# A nanobody against a Lichenicola SCP2 domain

A tryptophan on a helix, with methionine, tyrosine and leucine side chains nearby, is the landmark of this site on the SCP2 sterol-binding domain-containing protein from Lichenicola. The binder is a nanobody (VHH). All structures and binding changes here come from a model's predictions for each mutant, not from measurement.

Target sequence: MSETQEIIEAIKEKSQLLSTLGHRVRIDLKDAGSILIDATEPDVAVTEADEDTEAETIITLSSENMQKLLSGKLNAMWAYTLGQLKIEGSQGVALKLSSLLKD

Starting nanobody: QVQLVESGGGLVQAGDSLRLACAASGIDSSEVEFGWFRQAPGKEREYIARIGPRDGKAYYADSVKGRYTISRDNAKNTAYLQMNSLKPEDTANYYCAALKLYTYGGELGFTVYWGQGTQVTVSS

The two are predicted to dock like this:
Amino acid sequence: MSETQEIIEAIKEKSQLLSTLGHRVRIDLKDAGSILIDATEPDVAVTEADEDTEAETIITLSSENMQKLLSGKLNAMWAYTLGQLKIEGSQGVALKLSSLLKD
Amino acid sequence: QVQLVESGGGLVQAGDSLRLACAASGIDSSEVEFGWFRQAPGKEREYIARIGPRDGKAYYADSVKGRYTISRDNAKNTAYLQMNSLKPEDTANYYCAALKLYTYGGELGFTVYWGQGTQVTVSS
Repeated sequence: MSETQEIIEAIKEKSQLLSTLGHRVRIDLKDAGSILIDATEPDVAVTEADEDTEAETIITLSSENMQKLLSGKLNAMWAYTLGQLKIEGSQGVALKLSSLLKD
Repeated sequence: QVQLVESGGGLVQAGDSLRLACAASGIDSSEVEFGWFRQAPGKEREYIARIGPRDGKAYYADSVKGRYTISRDNAKNTAYLQMNSLKPEDTANYYCAALKLYTYGGELGFTVYWGQGTQVTVSS
């Protein structure tokens, strides 16, 4: 299973929580692939994507830092401040997503 | 307007302890999350610890877990970093930061303020 697919599966474990996000977010892994989280419908979709997949908010970070976010070892706001995470679009949506992903 | 001033750095020997302070002005410390970071020469700035505004819950990087303690005293508008069992690899410029959440037009955002840093040097 690719690193991108491992991250997709970890995100899917949070699908019930993600239903409250209400937005499309693309996650671009610097060293791997892209992921689309589409929570605009009650049936949240978490799928492999590419850099041309449309989303209102795009979060860019390494796969290592994404794993740290998922495990609660890295805080999204501080990662952004350190340049370890880039946000294009809404900070609010990115913050809501990061909160939903960590328990 | 907003200022964070670190103090308490210095030269110490391996095994020693130091307590850093971060005095905030122009901002209410009870409304911010404090963080401590360090940067050794030639390296990127490293996250060390953070402490939340409301629950006071503290989080630590693995490299310092068990040796460092972050705390806050909102009456003094100050955050602290207690560093025990210091090692030469802890040598770095240490920075305090404060992160404040805000809402504008229903949108959530945040702002970060940085201090100028205080040097900690640990000799063997």

At the start, target Trp78 is surrounded by binder Glu33, Phe37, Ala97 and Leu99, with Glu33 hydrogen bonding to it. Binder Phe110, in the CDR3 loop, lies against a neighbouring patch of target Met77, Tyr80, Gln91 and Leu95. Binder Asp62 forms a salt bridge with target Lys73.

Every mutation is in the nanobody. Each mutant is made from, and compared with, the working design, meaning the best sequence up to that point.

## CDR3 and the patch around target Tyr80

What happens with Tyr102→Phe and Phe110→Val, both in CDR3?

Result: The pair is predicted to impair binding. Binder Tyr102 has no lasting contact with the target, whereas Phe110 covers the Tyr80 patch and hydrogen bonds through its backbone to target Gln91. Valine may be too short to replace the ring, but the mutant cannot be placed reliably and the two effects are not separated.

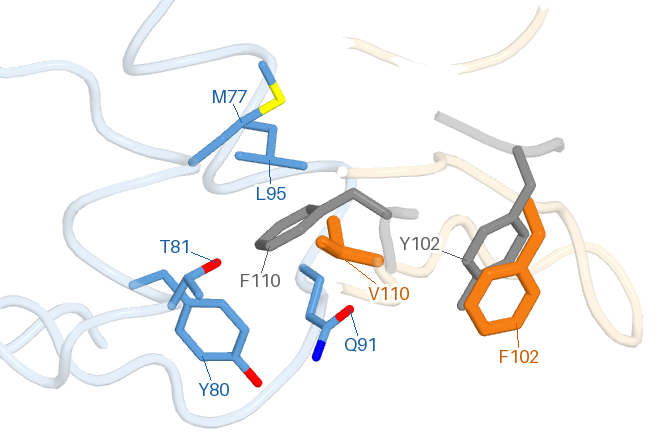
Phe110→Val and Tyr102→Phe, with old side chains in gray, new ones in orange, and target Met77, Tyr80, Thr81, Gln91 and Leu95 in blue. Only one of the repeated predictions is pictured each time, with dashes for its possible hydrogen bonds; the text follows the consensus of the predictions, so the two can differ.

How does CDR3 respond to Ala98→Val, Tyr102→Phe, Glu107→Phe and Phe110→Asn together?

Result: Computed binding goes down sharply. Binder Ala98 only grazes target Trp78, as binder Glu107 does target Ser90, so Phe110 is the one substantial contact replaced. A small polar amide probably suits the largely nonpolar patch poorly, though there is no dependable structure to confirm this.

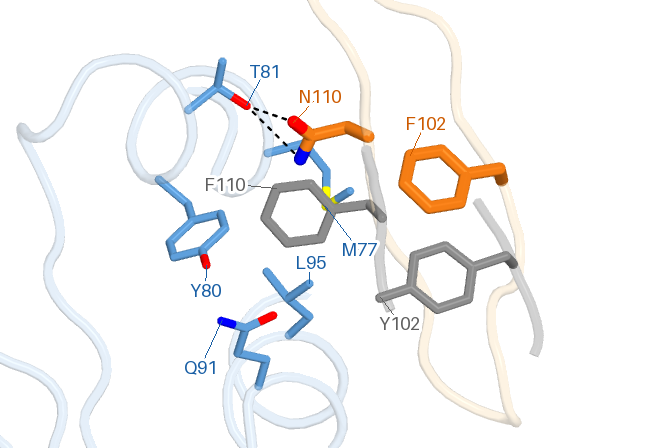
Phe110→Asn and Tyr102→Phe, shown with target Met77, Tyr80 and Leu95.

What does Phe110→Tyr do on its own?

Result: It is disfavored by the calculation, and the starting sequence remains the working design. Tyrosine keeps the ring that meets target Met77 and Tyr80 but adds a hydroxyl, which is costly to bury without a hydrogen-bond partner. It may find none in this version of the nanobody, although the model leaves its position uncertain.

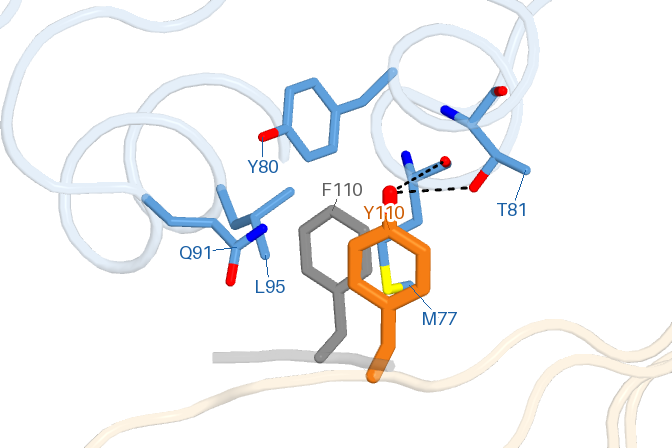
Phe110→Tyr beside target Met77, Tyr80 and Thr81.

## Around target Trp78 and Met77

What follows from Gly35→Tyr in CDR1?

Result: This mutation is predicted to impair binding severely. Binder Gly35 just brushes target Trp78, which other binder side chains already surround. The mutant has no trustworthy pose, but a likely explanation is that a bulky ring here takes space the tryptophan needs.

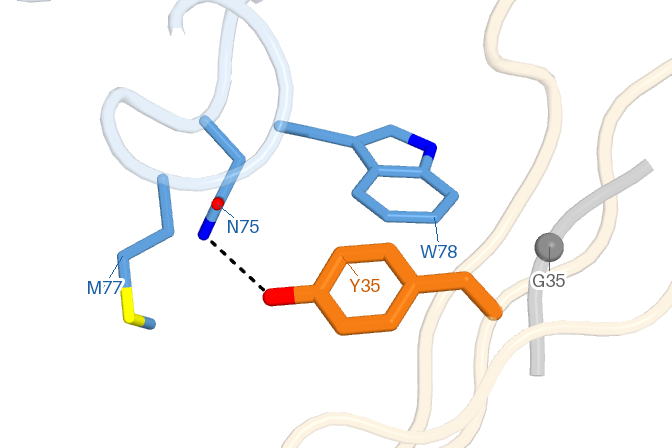
Gly35→Tyr with target Asn75, Met77 and Trp78.

What about Gly35→Asp, combined with Leu101→Thr in CDR3?

Result: Computed binding goes up, and both mutations enter the working design. Where glycine hardly reached target Trp78, Asp35 rests against it and forms a hydrogen bond. A short carboxylate is a natural partner for the NH of tryptophan's indole ring. Binder Thr101 touches target Met77, as the leucine did.

Other contacts change too. Binder Glu33 stops packing against target Trp78 but adds a hydrogen bond to target Asn75. Binder Tyr47 meets target Leu74, and binder Arg50 hydrogen bonds to the backbone of target Gly72. Meanwhile binder Arg45 leaves target Leu82, and binder Leu108 loses its backbone hydrogen bond with target Gly92. The new bond to the tryptophan plausibly contributes, but neither mutation is tested alone.

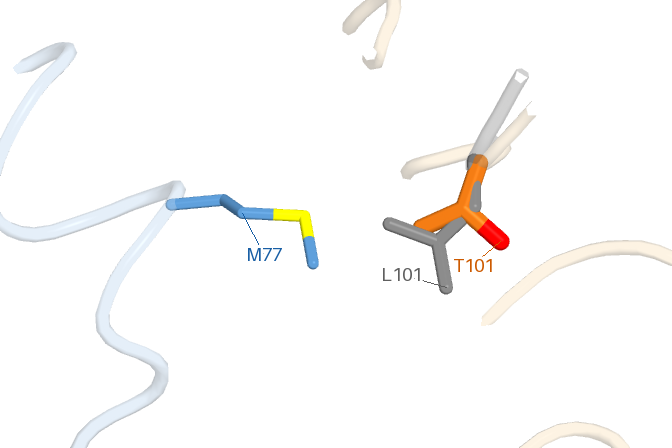
Leu101→Thr beside target Met77, with the two designs superimposed.

How do Glu33→Asn in CDR1 and Phe110→Met fare?

Result: The calculation strongly disfavors them. Binder Glu33 hydrogen bonds to target Asn75 and Trp78, and a shorter, neutral asparagine may not reach both. Methionine is nonpolar but lacks the flat face that binder Phe110 offers target Met77, Tyr80 and Leu95. With no convincing arrangement of the complex, either change could be responsible.

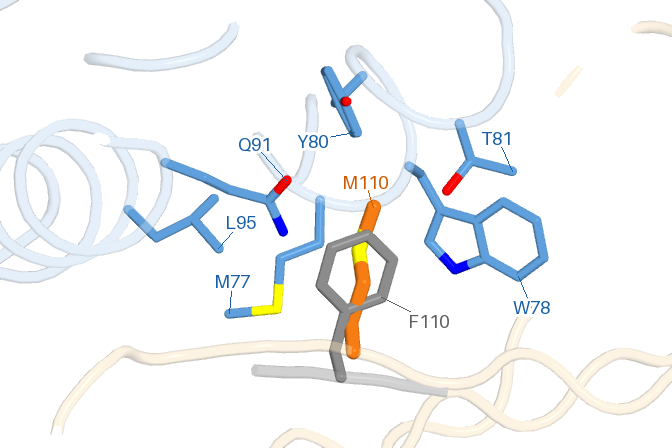
Phe110→Met overlaid on the earlier design's pose, near target Met77, Trp78, Tyr80 and Leu95.

What does Phe110→Tyr do in a nanobody carrying Asp35 and Thr101?

Result: Here it is predicted to improve binding, and Tyr110 joins the working design. The ring keeps its contacts with target Met77, Tyr80 and Leu95, and the residue adds hydrogen bonds to target Thr81 and the Met77 backbone. Binder Tyr59 also comes to rest against target Ser71.

The same mutation is disfavored in the starting sequence, so its effect depends on the rest of the binder. Presumably the changes at positions 35 and 101 seat the nanobody so that the hydroxyl can find partners.

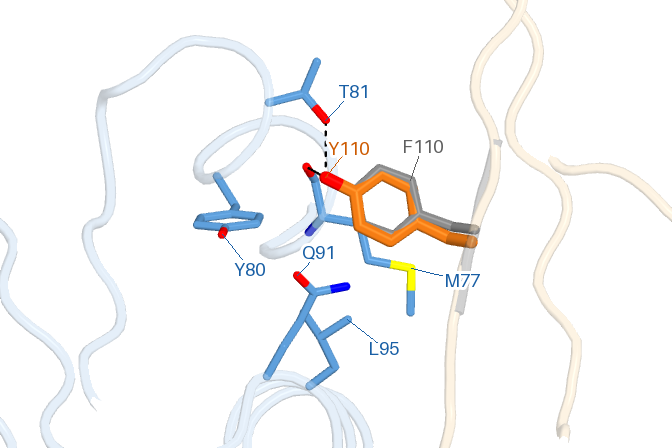
Phe110→Tyr among target Met77, Tyr80, Thr81 and Leu95.

## The CDR1 and CDR2 side of the interface

What is the effect of Glu31→Asp in CDR1 with Gly105→Asp in CDR3?

Result: Computed binding is about the same, and neither mutation is kept. Neither position engages the target consistently before or after, so shortening one acidic side chain and adding another seems to matter little.

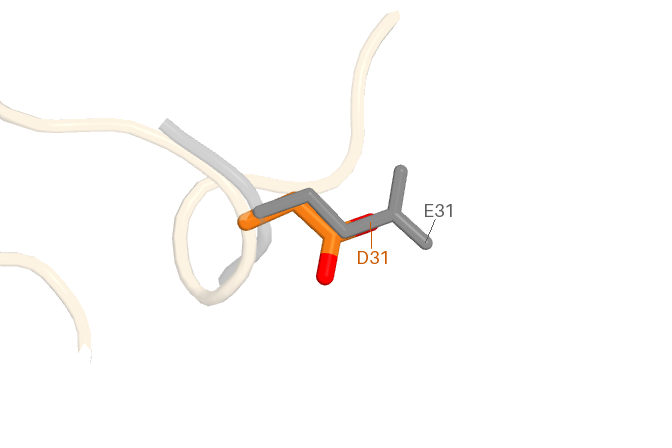
Glu31→Asp, with no target residue near enough to draw.

And Ser29→Ala, also in CDR1?

Result: Predicted binding is essentially unchanged, so the working design keeps its serine. Neither serine nor alanine holds a contact with the target. Binder Tyr59 slips away from target Ser71, which suggests that this particular contact counts for little.

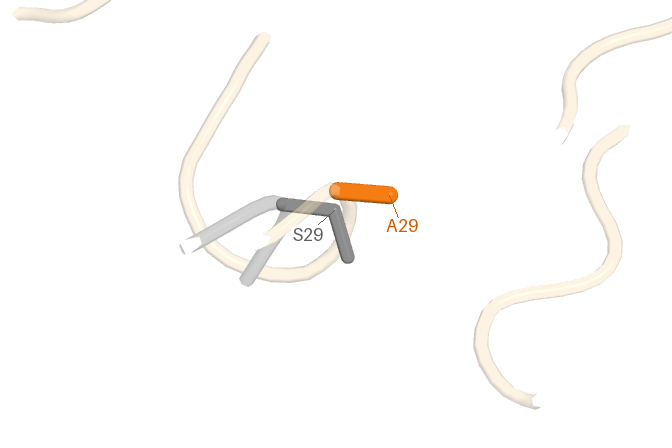
Ser29→Ala, with no target residue within drawing range.

What comes of Lys57→Pro and Tyr59→Arg in CDR2, plus Ala97→His and Thr101→Ile in CDR3?

Result: Computed binding goes down steeply, and the model cannot settle on a placement. All four original residues touch the target. Binder Lys57 hydrogen bonds to the backbone of target Asp103, and binder Tyr59 lies on target Ser71 and Gly72. Binder Ala97 and Thr101 meet target Trp78 and Met77, respectively.

Proline cannot supply lysine's hydrogen bond, arginine brings positive charge toward target Lys73, and histidine may crowd target Trp78. Any of these could contribute, as could the isoleucine.

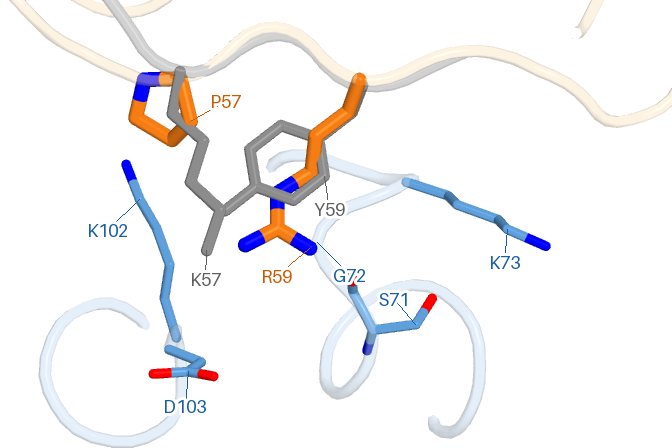
Tyr59→Arg and Lys57→Pro overlaid on the earlier design's pose, with target Ser71, Gly72, Lys73, Lys102 and Asp103.

## CDR3 and the target helix from Met77 to Thr81

How does the design respond to Asp35→Leu and Tyr110→Thr?

Result: The pair is heavily disfavored by the calculation. Leucine resembles aspartate in size, but its side chain cannot accept a hydrogen bond from target Trp78. Threonine has a hydroxyl, yet probably cannot span the Tyr80 patch or reach tyrosine's partners. Both explanations are inferences, since the mutant's pose is unresolved.

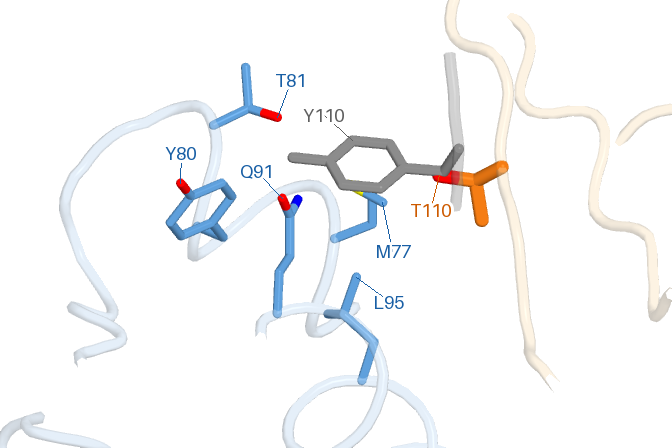
Tyr110→Thr with target Met77, Tyr80 and Thr81.

What do Leu99→Ile and Tyr110→Asp do in CDR3?

Result: They are predicted to impair binding greatly, and no reliable complex emerges. Binder Leu99 sits against target Met77 and Trp78, a fit that isoleucine's different branching could disturb. Aspartate at 110 removes the ring and would put a charge against mostly nonpolar surface, plausibly the larger cost.

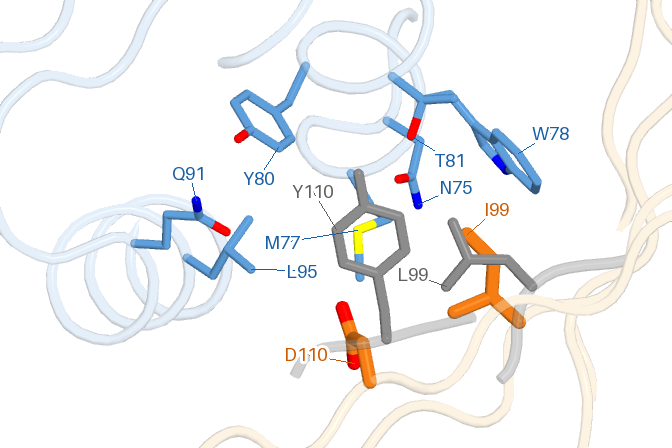
Tyr110→Asp and Leu99→Ile near target Met77, Trp78, Tyr80 and Leu95.

How does Tyr104→Arg, in the middle of CDR3, compare?

Result: Computed binding holds roughly level, and the mutation is not carried forward. Neither side chain makes a persistent target contact, which probably explains why a ring can be exchanged for a positive charge here.

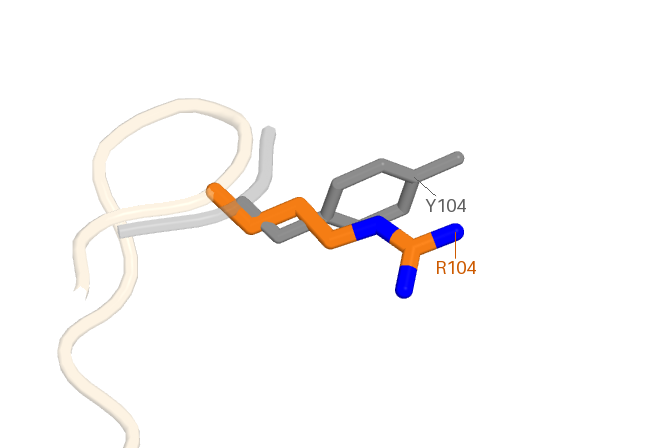
Tyr104→Arg, with no target residue close enough to appear.

What happens when Ser30→Arg, Asp35→Gly, Lys57→Arg and Tyr110→Phe are combined?

Result: Computed binding goes down by a large margin, and the nanobody shifts on the target. Binder Gly35 loses the hydrogen bond to target Trp78 and scarcely reaches it. Binder Phe110 still covers the patch but lacks tyrosine's bonds to target Met77 and Thr81. Binder Arg57 does not keep the link to target Asp103, and position 30 stays out of contact.

The contacts of binder Glu33, Tyr47 and Arg50 with target Asn75, Leu74 and Gly72, respectively, also disappear. In their place, Glu33 hydrogen bonds to target Trp78, and binder Val112 and Trp114 touch target Thr81. This partial return to the starting interface suggests that the lost hydrogen bonds matter collectively.

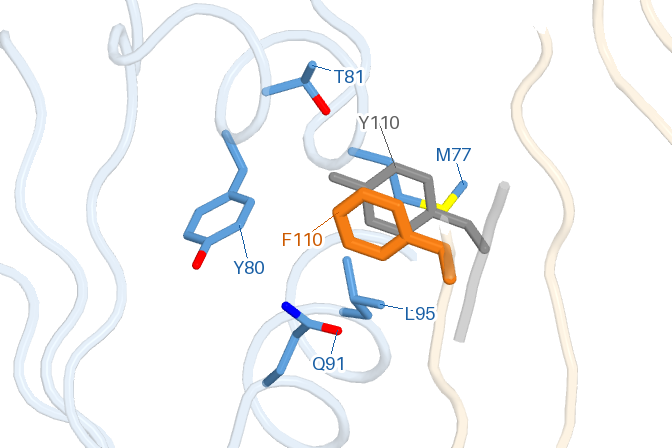
Tyr110→Phe beside target Met77, Tyr80, Thr81 and Gln91.

What about Tyr110→Arg and Tyr113→Arg, both in CDR3?

Result: The calculation strongly disfavors this mutant and gives it no clear binding position. Binder Tyr113 only skims target Trp78, whereas Tyr110 provides both packing and hydrogen bonds. Arginine can donate such bonds, but its flexible, charged side chain is probably a poor substitute for a ring against target Met77 and Leu95. The change at 113 may also play a part.

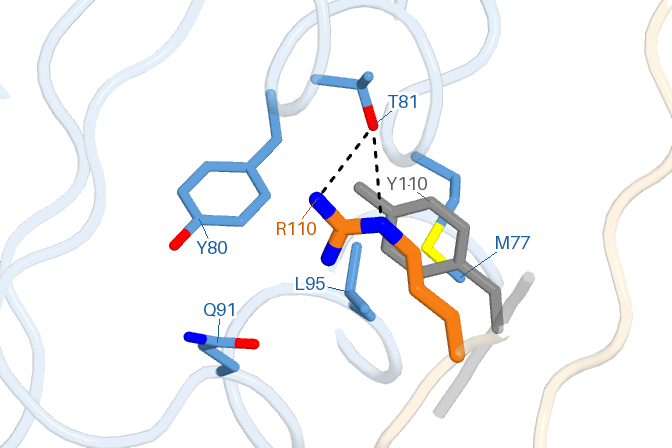
Tyr110→Arg with target Met77, Tyr80 and Leu95.

What follows from Gly52→Thr and Arg54→Gly in CDR2, with Thr103→Ile and Tyr110→Trp in CDR3?

Result: The set is favored by the calculation and becomes the working design. Binder Trp110 keeps the packing against target Met77, Tyr80 and Leu95 and extends it to Gln91. It still hydrogen bonds to target Thr81, though no longer to the Met77 backbone. Binder Tyr47 gains contact with target Trp78 and binder Val112 with target Thr81, while binder Leu108 leaves target Met77.

Binder positions 52, 54 and 103 have no regular target contact in either form. The broader ring at 110, with its NH donor, is therefore a plausible explanation, but the other mutations could act through loop shape.

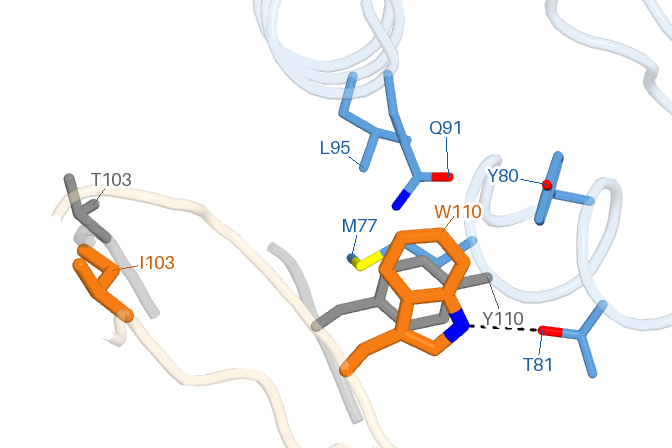
Tyr110→Trp and Thr103→Ile, shown with target Met77, Tyr80, Thr81, Gln91 and Leu95.

## The whole interface

The best design overall: QVQLVESGGGLVQAGDSLRLACAASGIDSSEVEFDWFRQAPGKEREYIARITPGDGKAYYADSVKGRYTISRDNAKNTAYLQMNSLKPEDTANYYCAALKTYIYGGELGWTVYWGQGTQVTVSS

It carries Gly35→Asp, Gly52→Thr, Arg54→Gly, Leu101→Thr, Thr103→Ile and Phe110→Trp. Its predicted binding is far better than that of the starting nanobody, and the interface is modelled with moderate confidence.

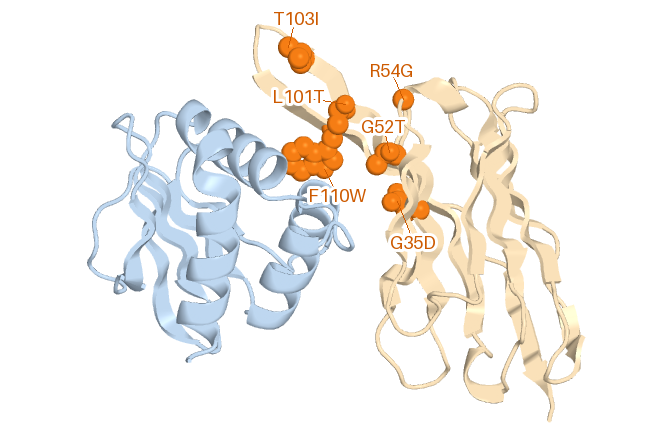
The final complex, with the target in pale blue, the binder in pale orange and side chains that differ from the start as orange spheres.

What does this target want from a binder?

At target Trp78, the predictions favor a close-fitting pocket with a hydrogen-bond acceptor. Binder Asp35 supplies the acceptor, while Phe37, Tyr47, Ala97, Leu99, Val112 and Trp114 form the walls. Tyrosine at 35 is strongly disfavored, as are the combinations that replace the aspartate with leucine or glycine.

Against target Met77, Tyr80 and Leu95, they favor a large aromatic residue at binder position 110. Once Asp35 and Thr101 are present, the preferred designs have tyrosine or tryptophan there, each hydrogen bonding to target Thr81. Every mutant with a nonaromatic residue at 110 is disfavored, although each also carries other mutations.

Along target Gly72 to Asn75, the favored design uses polar side chains: binder Glu33 and Arg50 for hydrogen bonds, Asp62 for the salt bridge and Tyr59 for packing. The changes tried at binder positions 29, 31, 104 and 105 make little computed difference. The predictions leave room for variation there, but argue against crowding target Trp78, removing its hydrogen-bond partner or giving up the ring at binder position 110.